Interviewer: The target is a bacterial HypC/HybG/HupF family hydrogenase formation chaperone: MCLAVPMRLIKFEGVNGIAEIDGVKRNVNLSFIENPEIGDYLIIHAGFAIQKLDEKEAMENIRLIKEMWEMQ

The starting binder is an antibody Fv, numbered sequentially along each chain: VH: QVQLVQSGAEVKKPGSSVKVSCKASGYTFSTSIISWVRQAPGQGLEYLGIIFIILDTINYNEKFKGRVTITADKSTSTAYMELSSLRSEDTAVYYCARPEEDDYDYDLGFYVWGQGTMVTVSS VL: DVVMTQSPLSLPVTLGQPASISCRSSQSVQNFDGISMLYWFQQRPGQSPRRLIYKASNRDSGVPDRFSGSGSGTDFTLKISRVEAEDVGVYYCMQDFFLPITFGQGTKLEIK

The two are predicted to dock like this:
């Protein structure tokens, strides 16, 4: 199972965004996101933000992904 | 070998609904993207909607005012597009399409196309 | 909605001669990295569309090198350096930067 890693929105203009996780930055399209804000946690697929997570959801996803890596 | 195989041609009366299927093979369906496009006879291409199957994230073209419903069934690797309240101007070939293989930075671009499904709406 | 305007809409070409198709978007389709989300498709008579070019200038695998894409922002061009009989069909530009995804009107290429 492939879990999507949340990335944090650090910059945007219109539908153009930049998201970051652990110092790694990615271009992101925000067309699916209503009222994006800097600091939002986003699930990104094919270069599109397809879901916005609240901080609690994002931290849980990150925790689960780290657990899967450690079970290696 | 990636393939999208669509359901067969349909003849429908005005006011009814049609549900077109798009069965995927040769790749991981559950994390894929399926787009729907139509083409009226002798006309250009028109976007209907798209589904990101991983989270059931869907965009519909507002031109259709809620007449389009897109779904996916992961257990059968099949996407569906249903168009309701059919009119004669809905006569078209309906296509499903998907992007190139999963990659973080690849586009929605319609790389693999189904063969098309002719839907004819006539009284 | 972003309007994609192609020109010409009809393109008769002599075999072996070059062909050029223009596509203009009503808004820039370029992201922060300077990549334009612009695509070219070929539809041969009776067939499903086939993608030729992605992100303005990249040829898909199996597309002959006589096809090339160029342009950025709002103005894009598809060129065929030497038209062959198999190139007959309708060519569409498309953008997927904004939703809804929109296509150009199509350019019908014919051998004269």
């Amino acid at each position: 199972m492939c879990l999507a890693v949340p990335m944090r929105l650090i910059k945007f203009e219109g539908v153009n965004g930049i998201a970051e996780i652990d110092g790694v930055k990615r271009n992101v399209n925000l067309s699916f996101i209503e009222n994006p804000e800097i600091g939002d946690y986003l699930i990104i697929h094919a270069g599109f933000a397809i879901q916005k997570l609240d901080e609690k959801e994002a931290m849980e996803n990150i925790r689960l992904i780290k657990e899967m890596w450690e079970m290696q | 070998q990636v393939q999208l195989v669509q359901s067969g041609a349909e003849v429908k009366k005005p006011g009814s609904s049609v549900k077109v299927s798009c069965k995927a093979s040769g790749y991981t369906f559950s994390t894929s993207i399926i787009s729907w496009v139509r083409q009226a006879p002798g006309q250009g291409l028109e976007y209907l909607g798209i589904i990101f199957i991983i989270l059931d994230t869907i965009n519909y073209n507002e031109k259709f005012k809620g007449r389009v419903t897109i779904t996916a069934d992961k257990s059968t690797s099949t996407a569906y597009m249903e168009l309701s309240s059919l009119r004669s101007e809905d006569t078209a070939v309906y296509y499903c399409a998907r992007p190139e293989e999963d990659d973080y930075d690849y586009d929605l671009g319609f790389y693999v196309w189904g063969q098309g499904t002719m839907v004819t709406v006539s009284s | 909605d972003v309007v994609m305007t192609q020109s010409p809409l009809s393109l008769p070409v002599t075999l072996g001669q070059p062909a050029s198709i223009s596509c203009r978007s009503s808004q820039s389709v370029q992201n922060f990295d300077g990549i334009s989300m612009l695509y070219w498709f070929q539809q041969r008579p009776g067939q499903s569309p086939r993608r030729l070019i992605y992100k303005a200038s990249n040829r898909d695998s199996g597309v002959p090198d006589r096809f090339s894409g160029s342009g950025s922002g709002t103005d894009f061009t598809l060129k065929i350096s030497r038209v062959e009989a198999e190139d007959v069909g309708v060519y569409y530009c498309m953008q997927d930067f904004f939703l809804p995804i929109t296509f150009g009107q199509g350019t019908k290429l014919e051998i004269k």

Where does it sit?

Designer: Across several strands and their loops. The heavy chain covers target F32, H45, A46, F48 and I50, while the light chain reaches target K11 to I18, N27, N29, S31 and F32. All structures and binding changes here are computed, not measured.

Interviewer: Is light-chain D96->N a gain, a loss or neutral for binding?

Designer: A predicted loss. This CDR-L3 aspartate grazes target N29 and F48, whereas asparagine grazes target V15 in a shifted pose. Heavy-chain T31 and I33 lose their contacts with target H45, so the aspartate may help position the binder.

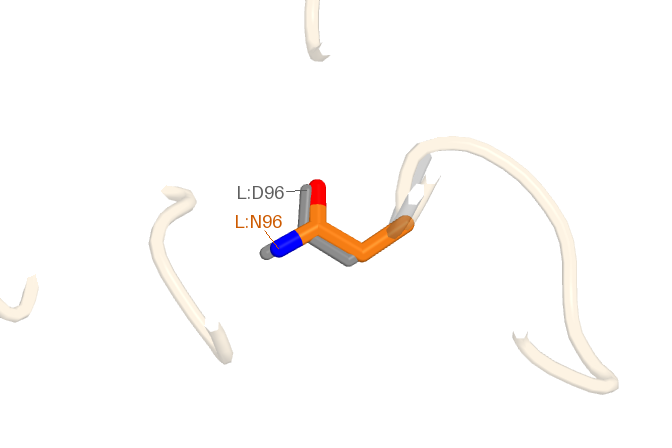
Light-chain D96->N is overlaid in the new pose, old side chain gray and new orange, with no target residue (blue elsewhere) near enough to draw. Throughout, dashed lines are the polar contacts of just the one model drawn; a bond that most other predictions lack is treated as absent in the text.

Interviewer: Do heavy-chain Y104->W and light-chain N31->H disrupt association?

Designer: No, predicted association is about the same. Both rings at heavy-chain 104 only skim the target. The histidine adds hydrogen bonds to target N16 and the V28 backbone without evident benefit, so the starting design remains the current lead.

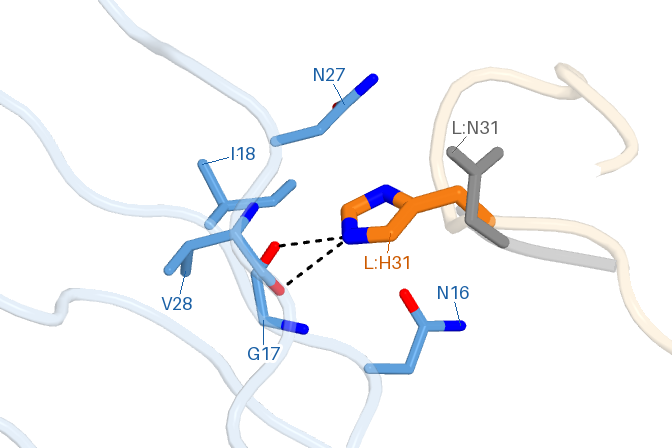
Light-chain N31->H is shown with target N16, N27 and V28.

Interviewer: Will the target be bound less tightly after heavy-chain I58->L and D107->E?

Designer: No, more tightly in the prediction, and both are kept. Heavy-chain 58 still just brushes target F32, while the longer glutamate in CDR-H3 brushes target F48 as well as A46. Heavy-chain Y106 gains a hydrogen bond to the target N27 backbone, and heavy-chain L108 meets target F32. The loop may settle better, but neither replacement can be credited alone.

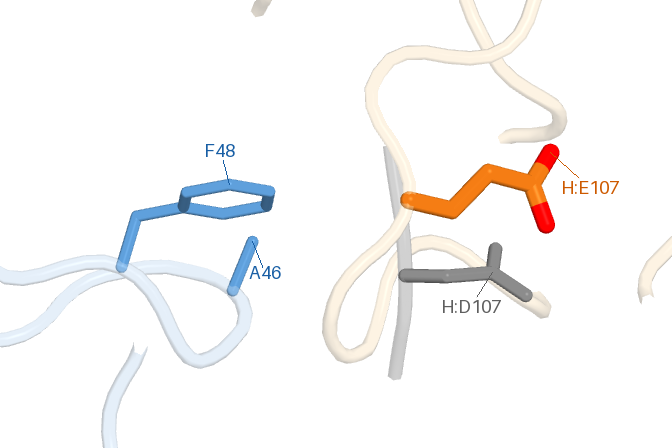
Heavy-chain D107->E is shown with target A46 and F48.

Interviewer: How would you label heavy-chain I50->V with I54->L?

Designer: Neutral for predicted binding, so neither is kept. In CDR-H2, the shorter valine draws back from target F32, while the leucine retains target H45 and adds C2. Two hydrogen bonds to the target backbone disappear, so gains and losses may cancel.

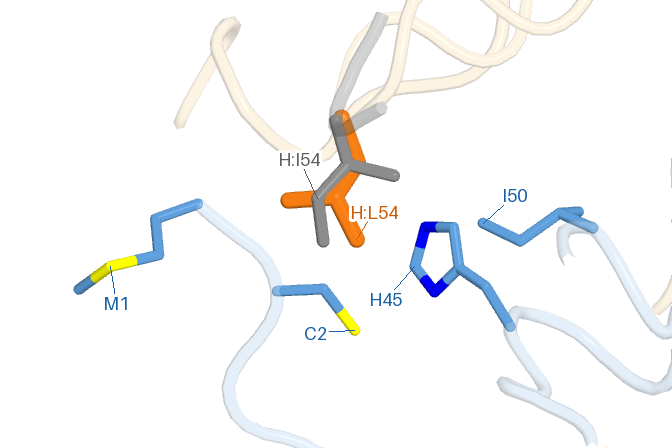
Heavy-chain I54->L is shown with target M1, C2, H45 and I50.

Interviewer: Does light-chain F97->A disrupt association?

Designer: Yes, modelled association weakens. The CDR-L3 ring lies against target V15 and N16. Alanine keeps the backbone hydrogen bond to target N29 but loses that packing and the bond to target S31. A methyl group is probably too small to cover this patch.

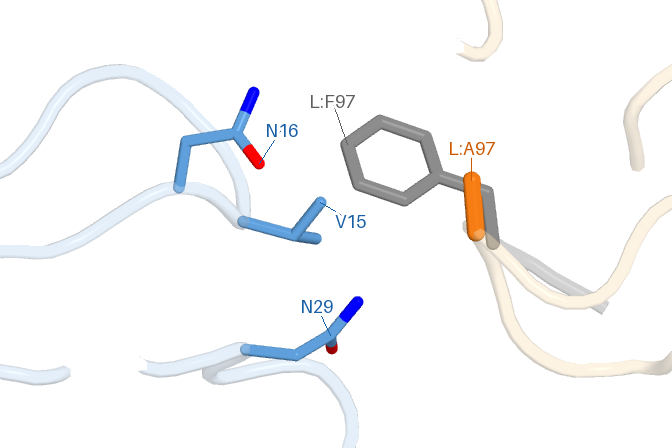
Light-chain F97->A is shown with target V15, N16 and N29.

Interviewer: Is the target held less tightly after heavy-chain I33->M?

Designer: Yes, less tightly, by prediction. This CDR-H1 isoleucine grazes target A46 in the current lead, and methionine grazes target H45 and A46. Those contacts don't explain the loss.

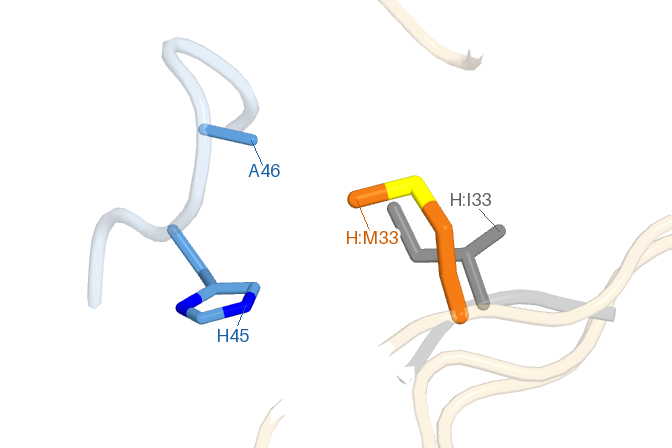
Heavy-chain I33->M is shown with target H45 and A46.

Interviewer: Gain, loss or neutral for heavy-chain I50->L and Y106->I with light-chain L99->W?

Designer: A large predicted loss. In the current lead, heavy-chain I50 and light-chain L99 both press on target F32, while heavy-chain Y106 rests against target N27 and G47 and hydrogen-bonds to the target backbone. The variant cannot be placed reliably, so its contacts are unknown. Crowding by tryptophan is only one possible cause.

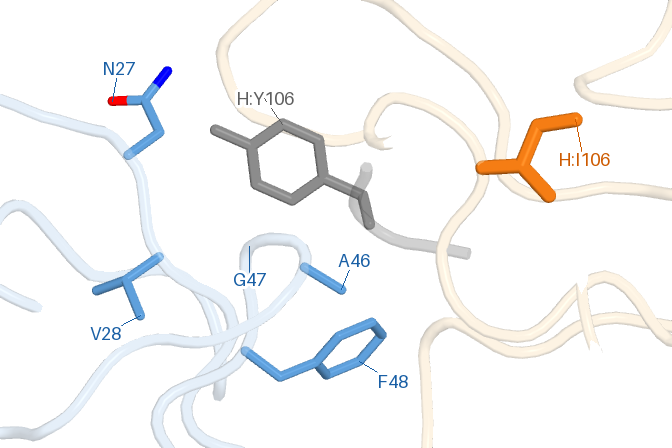
Heavy-chain Y106->I is laid onto the earlier pose beside target N27, A46, G47 and F48.

Interviewer: Does light-chain N31->Y disrupt association?

Designer: No, association is predicted to improve, and this becomes the current lead. The CDR-L1 asparagine only skims target N16, whereas tyrosine lies along target N27, V28 and N29. Neighbouring light-chain Q30 and F32 gain contacts too, although the heavy chain loses some. The broad ring plausibly covers this strand better than a small amide.

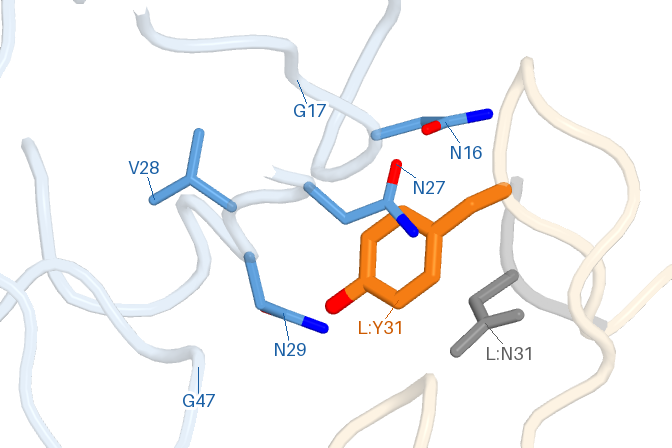
Light-chain N31->Y is shown with target N16, N27, V28 and N29.

Interviewer: Will binding be less tight after heavy-chain F52->L and Y106->R with light-chain Y31->W?

Designer: Yes, far less tight, as modelled. The leucine keeps target F32 and I50 but gives up H45 and F48, which the ring also reaches. Heavy-chain 106 trades target A46 for N27. The pose shifts, and the tryptophan sits against target F12, E13 and N16 to I18, away from the tyrosine's strand. Any of these changes could contribute.

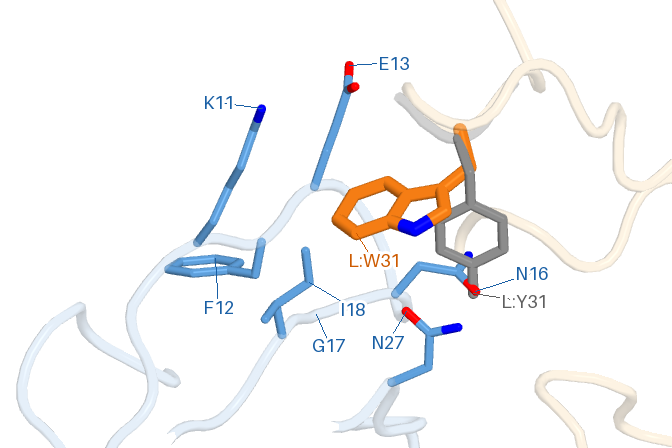
Light-chain Y31->W is overlaid in the new pose with target F12, E13, N16, I18 and N27.

Interviewer: What label does heavy-chain Y104->E get?

Designer: Neutral in predicted binding, so tyrosine stays. Neither side chain has a lasting target contact, which may be why the charge is tolerated. A backbone hydrogen bond appears between heavy-chain E107 and target A46, with no clear advantage.

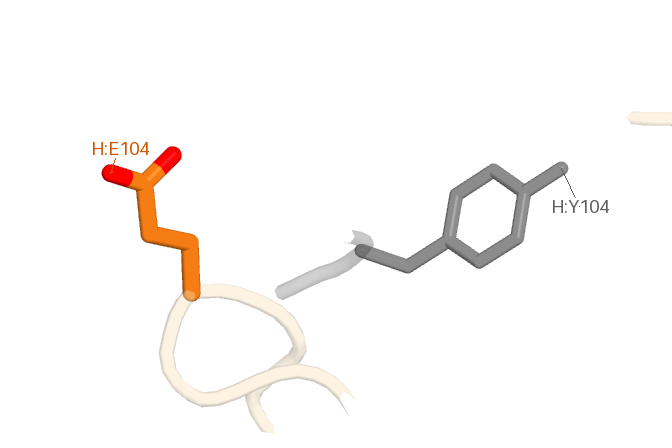
Heavy-chain Y104->E is overlaid in the new pose, with no target residue near enough to draw.

Interviewer: Do heavy-chain I33->V and Y106->G with light-chain I35->T disrupt association?

Designer: No, they are predicted to promote it, and all three carry forward. Valine eases off target H45, glycine eases off target A46, and light-chain 35 still grazes target N27. Meanwhile heavy-chain Y104 settles against target R26, and heavy-chain E107 forms a backbone hydrogen bond with target A46. Glycine's flexibility might let CDR-H3 fit better, but its effect isn't isolated.

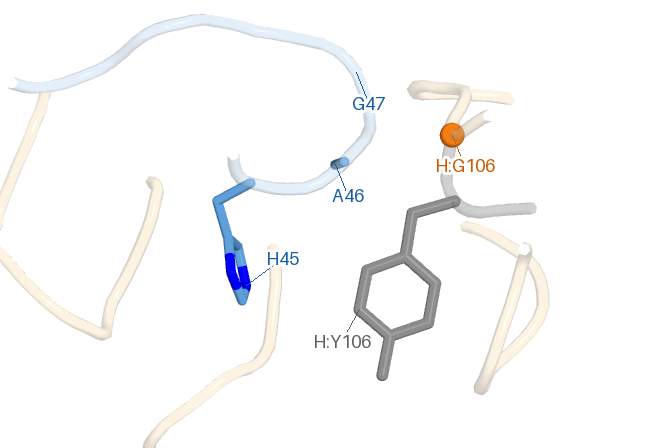
Heavy-chain Y106->G is shown with target H45, A46 and G47.

Interviewer: Will the target be bound less tightly after heavy-chain T31->N and N59->F with light-chain F32->Q?

Designer: Yes, weaker binding is expected. Both heavy-chain positions keep their partners, target H45 and F32 respectively. Light-chain F32 spreads over target K11, F12, E13, N16, G17 and I18. Glutamine hydrogen-bonds to target K11 and the N16 backbone but lets go of F12, E13 and G17, making lost coverage a plausible cause.

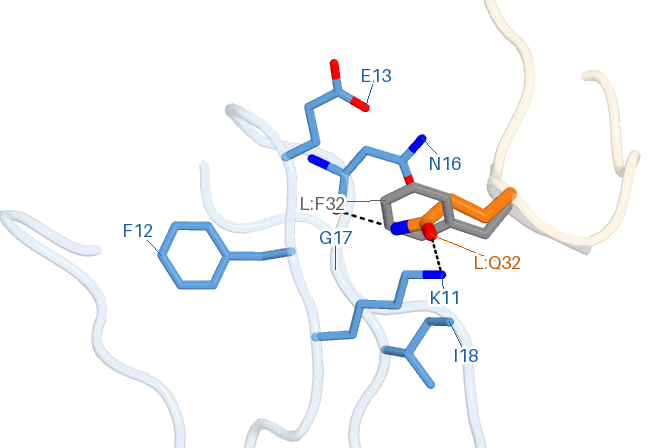
Light-chain F32->Q is shown with target K11 to E13 and N16 to I18.

Interviewer: Are light-chain D33->S, T35->F and F97->Q together a gain, a loss or neutral?

Designer: A large loss, by prediction. Serine drops the aspartate's hydrogen bond to target N27, and the new phenylalanine finds no stable partner where threonine grazes that same residue. Glutamine still meets target V15 but replaces ring packing on target N16 with a hydrogen bond. The blame can't be divided among them.

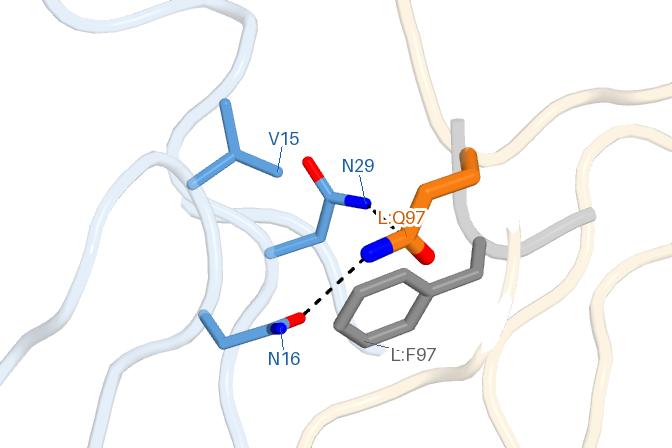
Light-chain F97->Q is shown with target V15, N16 and N29.

Interviewer: Does heavy-chain T31->S disrupt association?

Designer: No, computed association is essentially unaffected, and threonine stays. This position hydrogen-bonds to target H45 through its backbone, which presumably explains why threonine, serine and asparagine all keep the bond.

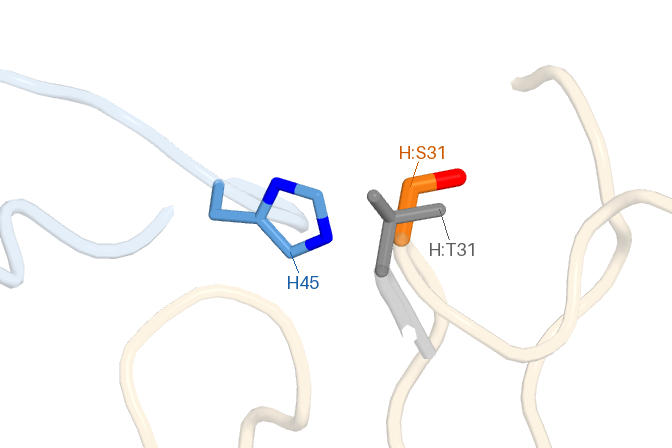
Heavy-chain T31->S is shown with target H45.

Interviewer: Is the target held less tightly after light-chain F32->E?

Designer: Yes, less tightly in the prediction. Glutamate forms a salt bridge with target K11 but abandons the rest of the ring's patch, and light-chain 30 and 32 both lose backbone hydrogen bonds to target N16. A charge pair apparently cannot substitute for broad aromatic packing here.

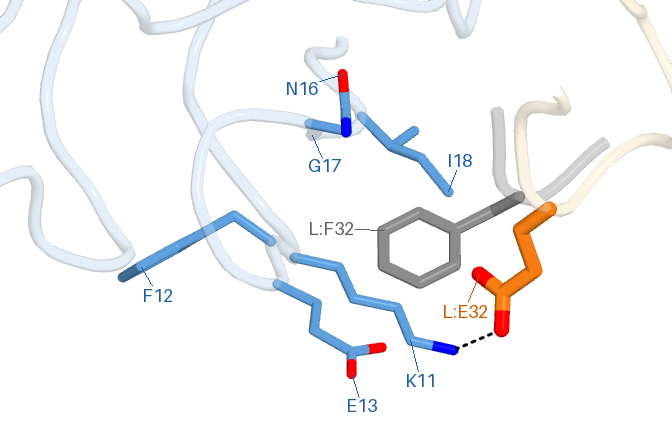
Light-chain F32->E is shown with target K11 to E13 and N16 to I18.

Interviewer: Which design comes out best overall?

Designer: The one carrying heavy-chain I33->V, I58->L, Y106->G and D107->E with light-chain N31->Y and I35->T. Its interface is confidently modelled, and its predicted binding is far better than at the start.

Its sequence is: VH: QVQLVQSGAEVKKPGSSVKVSCKASGYTFSTSVISWVRQAPGQGLEYLGIIFIILDTLNYNEKFKGRVTITADKSTSTAYMELSSLRSEDTAVYYCARPEEDDYDGELGFYVWGQGTMVTVSS VL: DVVMTQSPLSLPVTLGQPASISCRSSQSVQYFDGTSMLYWFQQRPGQSPRRLIYKASNRDSGVPDRFSGSGSGTDFTLKISRVEAEDVGVYYCMQDFFLPITFGQGTKLEIK

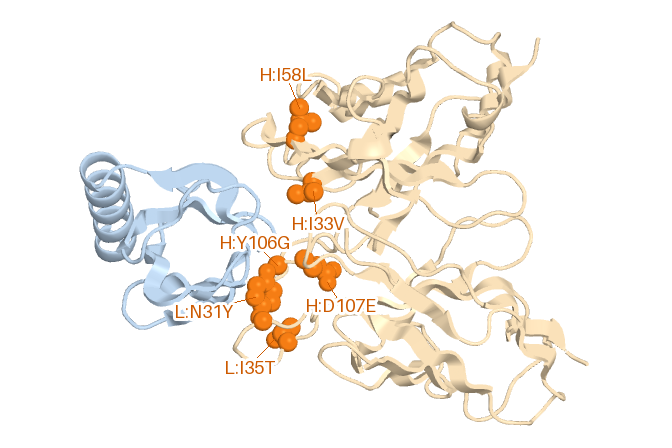
The final complex is shown with the target pale blue, the binder pale orange and side chains that differ from the start as orange spheres.

Interviewer: What does this target want from a binder?

Designer: The predictions favor aromatic rings on the light chain: Y31 along target N27 to N29, F32 across the patch between target K11 and I18, and F97 against target V15 and N16. Single replacements support each. With evidence only from combined replacements, they also favor keeping heavy-chain F52 and light-chain L99 on the hydrophobic surface around target F32 and F48, keeping light-chain D33 as a hydrogen-bond partner for target N27, and using smaller residues at heavy-chain 33 and 106 and light-chain 35. Heavy-chain L58 and E107 are likewise favored as a pair.

They argue against alanine at light-chain 97, trading the ring at light-chain 32 for a polar contact, and changing several core contacts at once. Even marginal contacts deserve care, since light-chain D96->N and heavy-chain I33->M each weaken predicted binding.